Q: The target is the bacterial UPF0235 protein CA12_25250: MTAAPAATLTVKVVPGASRSAVVGWLGEALKVRVAAPPERGKANAAVLALLAEALGVPQQAVTLAAGPTSPRKTIRVEGLSNTEVRRRLGG

The starting design is an antibody Fv: VH: EVQLQQSGAELVRAGSSVKMSCKASGYTFTGHTMNWVKQRPGQGLEWIGYINVLLVRTKYNEKFKGKTTLTVDKSSSTAYMQLRSLTSEDSAVYFCARERTEDPSVAFDYWGQGTTLTVSS VL: DIQMTQTTSSLSASLGDRVTISCRASQDVSKFLNWYQQKPDGTVSLLIYYASSLQSGVPSRFSGSGSGTDYSLTISNLEQEDIATYFCQQDRGSSVTFGGGTKLEIK

Here is the predicted structure of the unmutated complex.
Amino acid sequence: MTAAPAATLTVKVVPGASRSAVVGWLGEALKVRVAAPPERGKANAAVLALLAEALGVPQQAVTLAAGPTSPRKTIRVEGLSNTEVRRRLGG
Amino acid sequence: EVQLQQSGAELVRAGSSVKMSCKASGYTFTGHTMNWVKQRPGQGLEWIGYINVLLVRTKYNEKFKGKTTLTVDKSSSTAYMQLRSLTSEDSAVYFCARERTEDPSVAFDYWGQGTTLTVSS
Amino acid sequence: DIQMTQTTSSLSASLGDRVTISCRASQDVSKFLNWYQQKPDGTVSLLIYYASSLQSGVPSRFSGSGSGTDYSLTISNLEQEDIATYFCQQDRGSSVTFGGGTKLEIK
Repeated sequence: MTAAPAATLTVKVVPGASRSAVVGWLGEALKVRVAAPPERGKANAAVLALLAEALGVPQQAVTLAAGPTSPRKTIRVEGLSNTEVRRRLGG
Repeated sequence: EVQLQQSGAELVRAGSSVKMSCKASGYTFTGHTMNWVKQRPGQGLEWIGYINVLLVRTKYNEKFKGKTTLTVDKSSSTAYMQLRSLTSEDSAVYFCARERTEDPSVAFDYWGQGTTLTVSS
Repeated sequence: DIQMTQTTSSLSASLGDRVTISCRASQDVSKFLNWYQQKPDGTVSLLIYYASSLQSGVPSRFSGSGSGTDYSLTISNLEQEDIATYFCQQDRGSSVTFGGGTKLEIK
């Protein structure tokens, strides 16, 4: 009857790193590094892949809701509450 | 203001285990990955591994897999390293060091003072 | 693993000198190269990260340069407090590795 839960997550992205990693929380934003270069959506795809792996959800459950050209991005996560996202990311 | 305060010197017998600590202050502990580095007397620096404090995930230098266990206690802002099956090759100074977060590099911007381990036969 | 070589293990220089310490990687590290100072009392500090970026609080007489496999640390106007061992370190590879160190002494 009720819709599946969905969450939103703000990330701050450092592209061009030697490796992709979840770095830590900076206030309400999650800081991440990605190995991909910043241009042409490559960093965006790397961020989505990193978060799907870190959250343990399918790739298609994680989408970019805002900030395609910004280092601060809003990520939508299907199938998890905000509380569950925070818990899985060390919160 | 950032400080990494390590536990005191250890003298232990070969074959035993030891667990040393690294207490962090002056920053958000879960916001930085913690690395551990070995320095044998008169020798250079050797990377042991890291623990991502936020996710409690580790990566080890292959040479130290099976020898080393890295853990954290988030509530006390303390990282731990356990070494097992000690031999004289394990006699060294051990450092904890945190990673930078503001750029693509993962350089170690703050280091603990080191813990000296002496393994006697 | 990427091997880091500092061929000069010790170096003597006079106060006020310009000193250059070299570091070579066995393969391209794409400026993922950092420099650390270890004082005689054992204290370790970051000097330079990402080949040429100066860590906060480090005097401007320290500088880093290089690309690919060849990197260097330069200390201009050498001071007594610069007596230390200097290590390069790469963070490009899957494992972190350090150079063997260069011990700097004042004549």

Where do they meet?

A: The target offers a loop from Pro15 to Arg19, strands bearing Val14, Val22 to Trp25, Lys31 and Arg33, and helical residues including Glu53 and Leu89. Antibody residues are marked HC (heavy chain) or LC (light chain), and numbering runs sequentially along each chain. All structures and outcomes here are computed, not measured. Each mutant is compared with the reference, the best design so far.

Q: What does HC Leu55Gln + LC Arg92Gln do?

A: The modelled interface deteriorates sharply, leaving no reliable pose. HC Leu55, in CDR-H2, rests against target Val22 and Leu89, while LC Arg92 only grazes target Ser18. A polar amide probably suits that hydrophobic patch poorly, though neither mutation is tested alone.

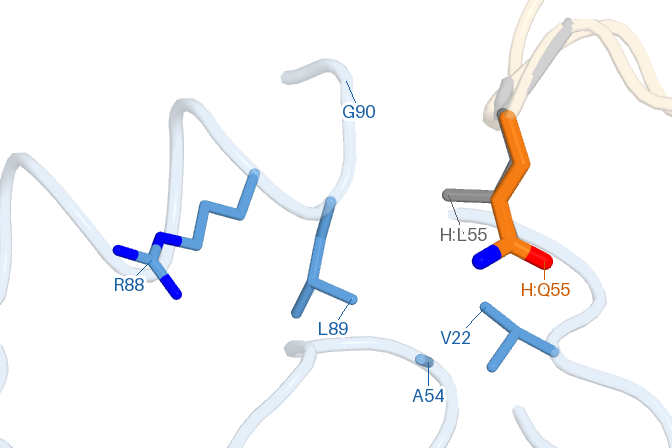
HC Leu55Gln near target Val22 and Leu89, with the old side chain gray, the new one orange and target residues blue. These views use one predicted model apiece and draw its polar contacts as dashes; some don't hold up in repeat predictions, and the text doesn't count them.

Q: And LC Phe32Met + LC Asp91Gly?

A: The calculation strongly disfavors it and cannot place the antibody with confidence. LC Phe32, in CDR-L1, covers target Ala17 and Ser18, and the LC Asp91 backbone hydrogen-bonds to Ser18. Methionine lacks the flat ring, and glycine may loosen that backbone.

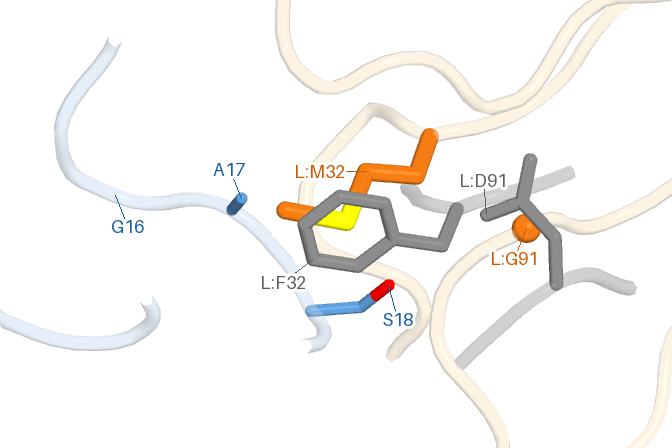
LC Phe32Met and LC Asp91Gly beside target Ala17 and Ser18.

Q: How does HC Thr101Asn + LC Phe32Leu fare?

A: The predicted effect is strongly negative, with no dependable pose. HC Thr101, in CDR-H3, touches target Val23 and hydrogen-bonds to target Lys31. Asparagine's longer polar group may fit poorly there, and the LC ring goes too.

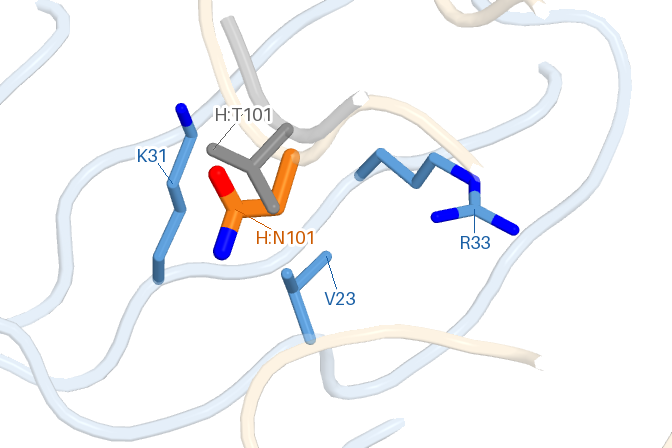
HC Thr101Asn with target Val23, Lys31 and Arg33.

Q: What about HC Leu54Phe + HC Val106Gln?

A: The modelled interface deteriorates badly, and the pose becomes uncertain. HC Leu54 nestles among target Gly24, Trp25, Leu89 and Gly90, where a ring may be too bulky. HC Val106 lies against target Arg19 and Arg33, and glutamine could disturb that fit.

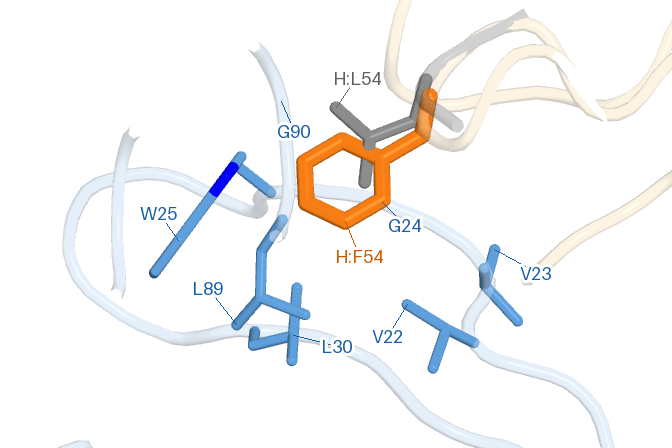
HC Leu54Phe among target Gly24, Trp25, Leu89 and Gly90.

Q: HC Asp103Asn + LC Phe32Leu?

A: This is heavily disfavored by the calculation, which finds no credible pose. HC Asp103 only brushes target Val14 and Arg33, but its charge may complement that basic area. Losing the LC ring over target Ala17 and Ser18 could also explain it.

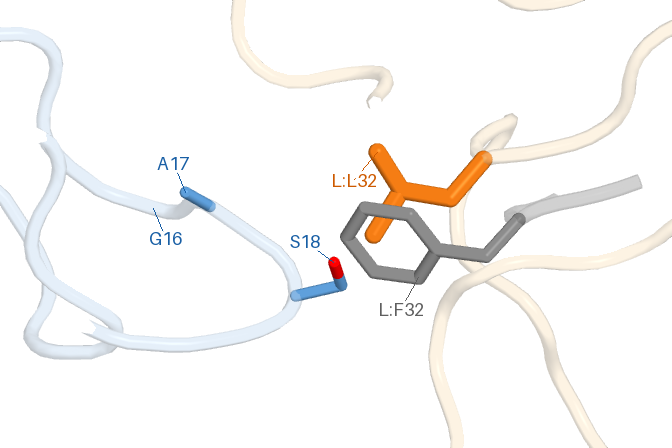
LC Phe32Leu beside target Gly16, Ala17 and Ser18.

Q: What happens with HC Pro104Glu + LC Phe32Ser?

A: A large negative effect is predicted, without a trustworthy pose. HC Pro104 sits against target Val14 and Ala17, beside the stretch LC Phe32 covers. Both replacements are polar, plausibly stripping nonpolar cover from this loop.

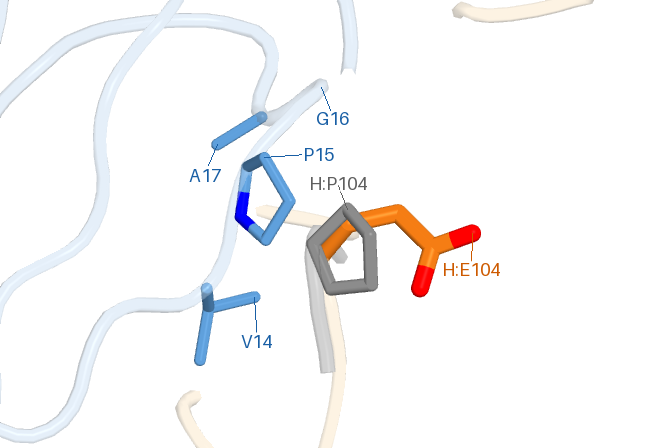
HC Pro104Glu near target Val14 and Ala17.

Q: And HC Thr101Ile + HC Ser105Glu?

A: The calculation disfavors it by a wide margin and settles on no pose. Isoleucine adds bulk and removes the hydroxyl available to target Lys31. HC Ser105 scarcely reaches target Arg33, and a nearby acid evidently does not rescue the pair.

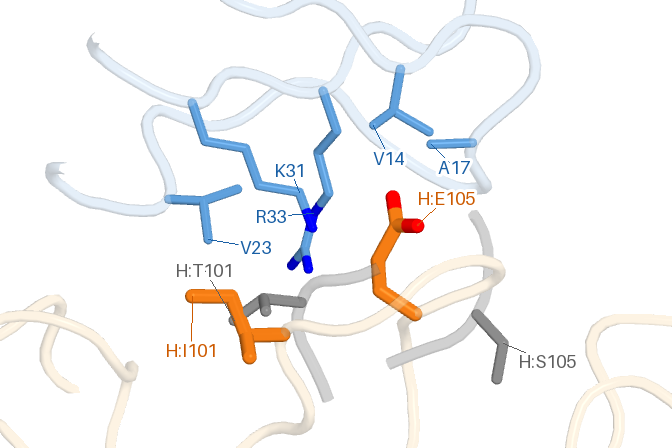
HC Thr101Ile and HC Ser105Glu with target Val23, Lys31 and Arg33.

Q: What does HC Arg100Asp + HC Thr101Ser do?

A: The modelled interface improves, making this the reference. HC Asp100 keeps the backbone hydrogen bond to target Arg33, and replacing a positive charge with a negative one probably suits this basic surface. HC Ser101 only skims target Val23, Lys31 and Arg33, giving up threonine's packing and hydrogen bond, while HC Pro104 gains a backbone hydrogen bond with target Ser18. The credit cannot be divided.

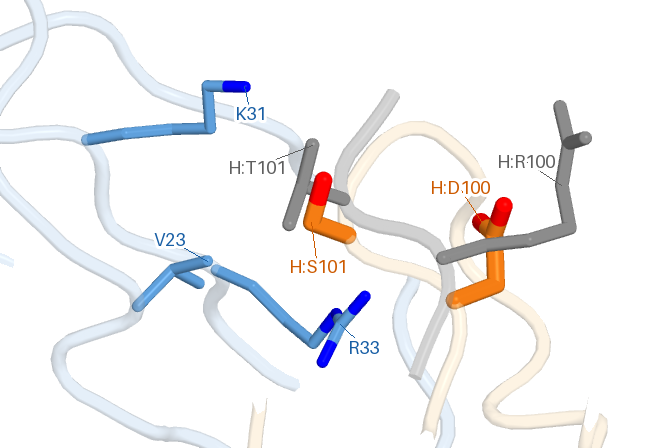
HC Arg100Asp and HC Thr101Ser with target Val23, Lys31 and Arg33.

Q: How about LC Phe32Leu + LC Arg92Leu?

A: The predicted effect is severely negative, and no convincing pose remains. LC Arg92 hardly touches target Ser18, so suspicion falls on losing the ring over target Ala17 and Ser18, a change shared with earlier disfavored mutants.

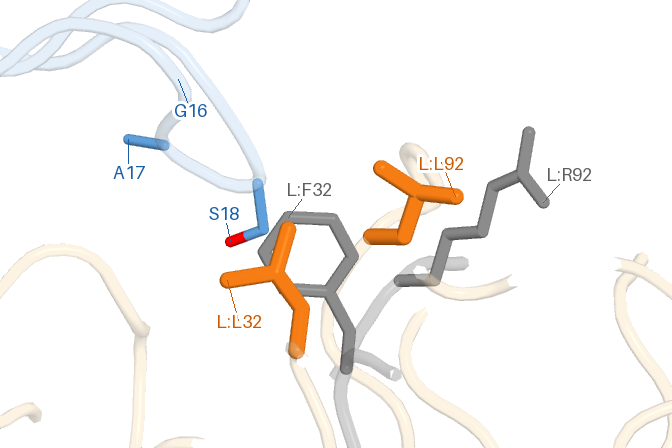
LC Phe32Leu and LC Arg92Leu beside target Ala17 and Ser18.

Q: HC Tyr50His + HC Asn52Ser?

A: The modelled interface deteriorates greatly, its pose left in doubt. In CDR-H2, HC Tyr50 leans on target Arg19, and HC Asn52 hydrogen-bonds to the target Val22 backbone. The shorter replacements may not reach their partners.

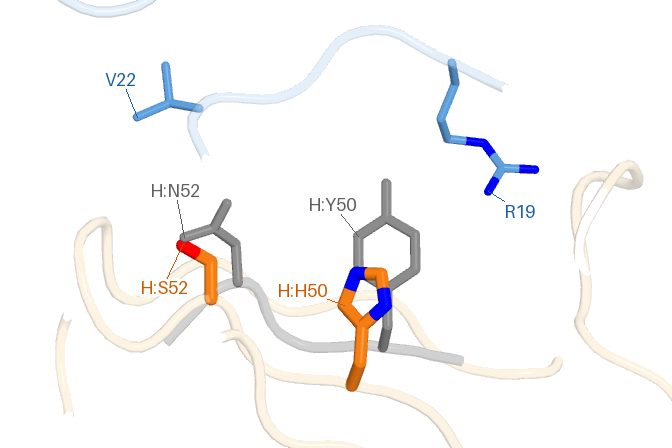
HC Tyr50His and HC Asn52Ser with target Arg19 and Val22.

Q: And HC Tyr50Trp + HC Ser105Lys?

A: It is strongly disfavored by the calculation, with no secure placement. Tryptophan may be too large for tyrosine's position against target Arg19, and lysine brings positive charge near target Arg33.

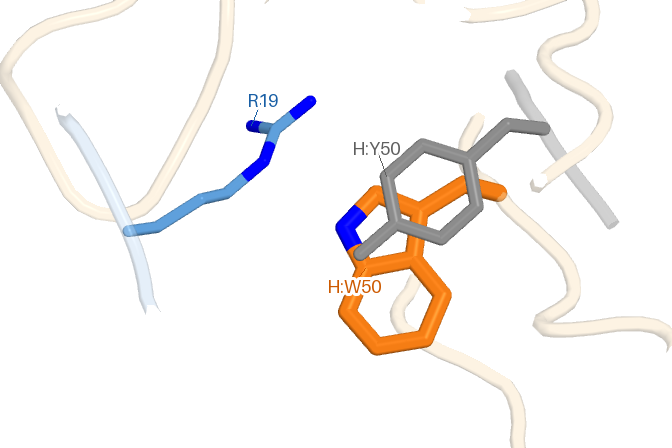
HC Tyr50Trp beside target Arg19.

Q: What comes of HC Gly31Lys + HC Asp103Tyr?

A: The predicted effect is very negative, and no reliable pose emerges. HC Gly31, in CDR-H1, lightly touches target Val23 and Gly24, and the HC Asp103 backbone hydrogen-bonds to target Arg33. Added bulk or a more positive net charge could be responsible.

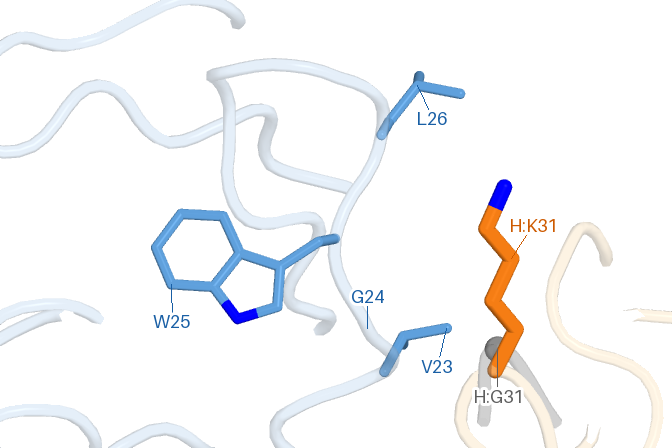
HC Gly31Lys near target Val23 and Gly24.

Q: What about HC Thr33Ser + HC Ser101Arg?

A: The modelled interface deteriorates markedly. HC Ser33 loses threonine's faint touch on target Arg19. HC Arg101 lies against target Val23 and Leu26 and makes a backbone hydrogen bond to Lys31. HC Asp103 gains contact with target Val14 and takes over the Lys31 salt bridge from HC Glu102, but loses its bond to target Arg33, while HC Tyr50 leaves Arg19. The long arginine seems to rearrange its neighbors at a cost.

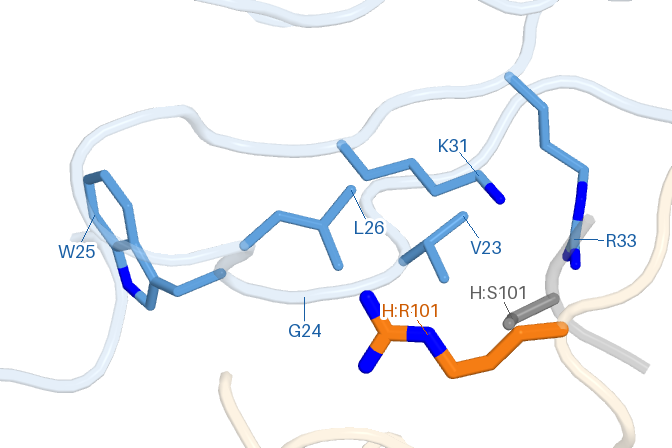
HC Ser101Arg with target Val23, Leu26 and Lys31.

Q: And HC Leu54Val + HC Val106Leu?

A: The predicted effect is about neutral, so the reference stays. HC Val54 keeps target Gly24 and Gly90 but no longer reaches Trp25 or Leu89. HC Leu106 adds target Arg19 to its contact with Arg33, while the HC Glu99 salt bridge to Arg19 and the HC Pro104 bond to target Ser18 disappear. Gains and losses may cancel.

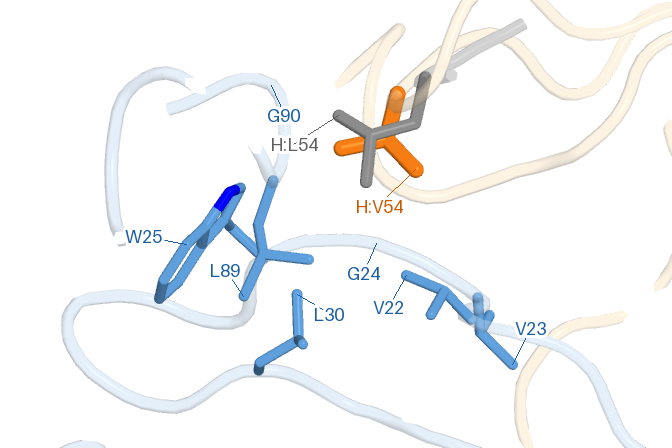
HC Leu54Val among target Gly24, Trp25, Leu89 and Gly90.

Q: How does HC Glu102Asp + HC Val106Pro fare?

A: It is favored by the calculation and becomes the reference. HC Asp102 retains the salt bridge to target Lys31, and HC Pro106 still lies against target Arg33. These unchanged contacts do not explain the gain, though a shorter acid and a rigid proline might steady CDR-H3.

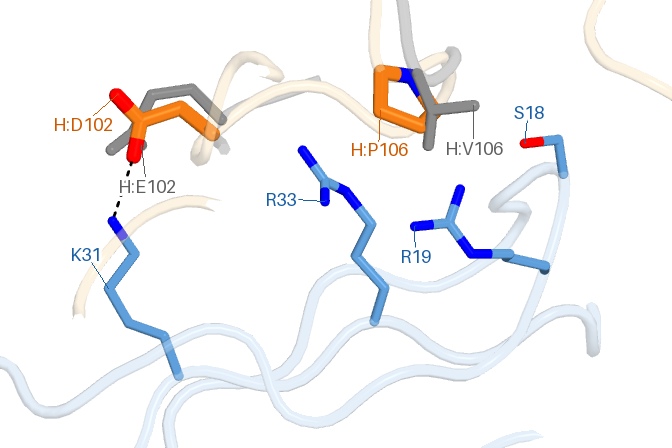
HC Glu102Asp and HC Val106Pro with target Lys31 and Arg33.

Q: And HC Gly31Arg + HC Ser105Lys?

A: The modelled interface deteriorates. HC Arg31 meets target Val23 and hydrogen-bonds to the Trp25 backbone. HC Lys105 bonds to the target Gly16 backbone, where serine had no lasting contact. HC Ser101 and HC Asp102 gain backbone bonds to target Arg33 and Lys31, respectively. However, HC Asp100 loses its backbone bond to Arg33, HC Tyr50 leaves target Arg19, and the HC Arg57 salt bridge with target Glu53 gives way to a hydrogen bond to its backbone. Extra positive charge may outweigh the new bonds.

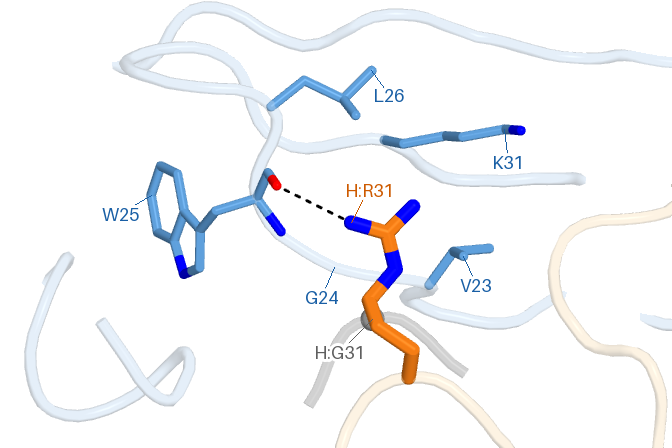
HC Gly31Arg near target Val23 and Trp25.

Q: Which design is best overall?

A: The one carrying HC Arg100Asp + HC Thr101Ser + HC Glu102Asp + HC Val106Pro, whose predicted interface is confident and far better than the start: VH: EVQLQQSGAELVRAGSSVKMSCKASGYTFTGHTMNWVKQRPGQGLEWIGYINVLLVRTKYNEKFKGKTTLTVDKSSSTAYMQLRSLTSEDSAVYFCAREDSDDPSPAFDYWGQGTTLTVSS VL: DIQMTQTTSSLSASLGDRVTISCRASQDVSKFLNWYQQKPDGTVSLLIYYASSLQSGVPSRFSGSGSGTDYSLTISNLEQEDIATYFCQQDRGSSVTFGGGTKLEIK

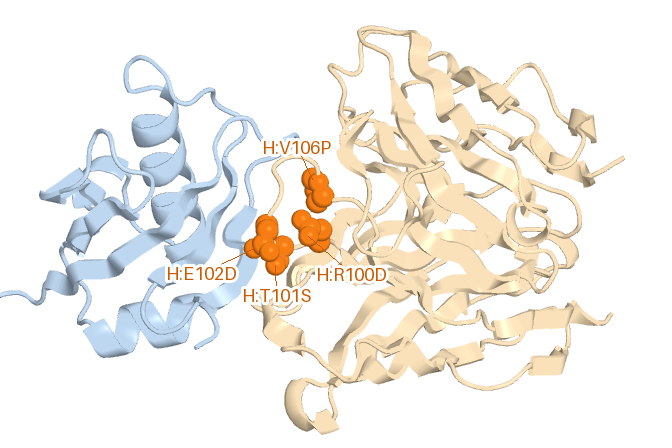
The final complex, target pale blue and antibody pale orange, with side chains that differ from the start as orange spheres.

Q: What does this target want from a binder?

A: The predictions favor an acidic CDR-H3 facing the target's basic residues. In the final model, HC Glu99 forms salt bridges with Arg19 and Arg33, HC Asp100 with Arg33, and HC Asp102 with Lys31. Small HC Ser101 hydrogen-bonds to Lys31, and HC Pro104 and HC Pro106 supply compact nonpolar contact.

Elsewhere they favor aliphatic side chains at HC 54 and 55 against target Val22, Trp25 and Leu89, HC Asn52 for the Val22 backbone, and HC Arg57 opposite Glu53. The rings of HC Tyr50, on target Arg19, and LC Phe32, on Ala17 and Ser18, appear worth keeping, as does the LC Asp91 backbone bond to Ser18.

They argue against replacing those rings, enlarging HC 101, or adding positive charge at HC 31 or 105, even when it brings new contacts. Because mutations always come in pairs, each single-position preference remains an inference.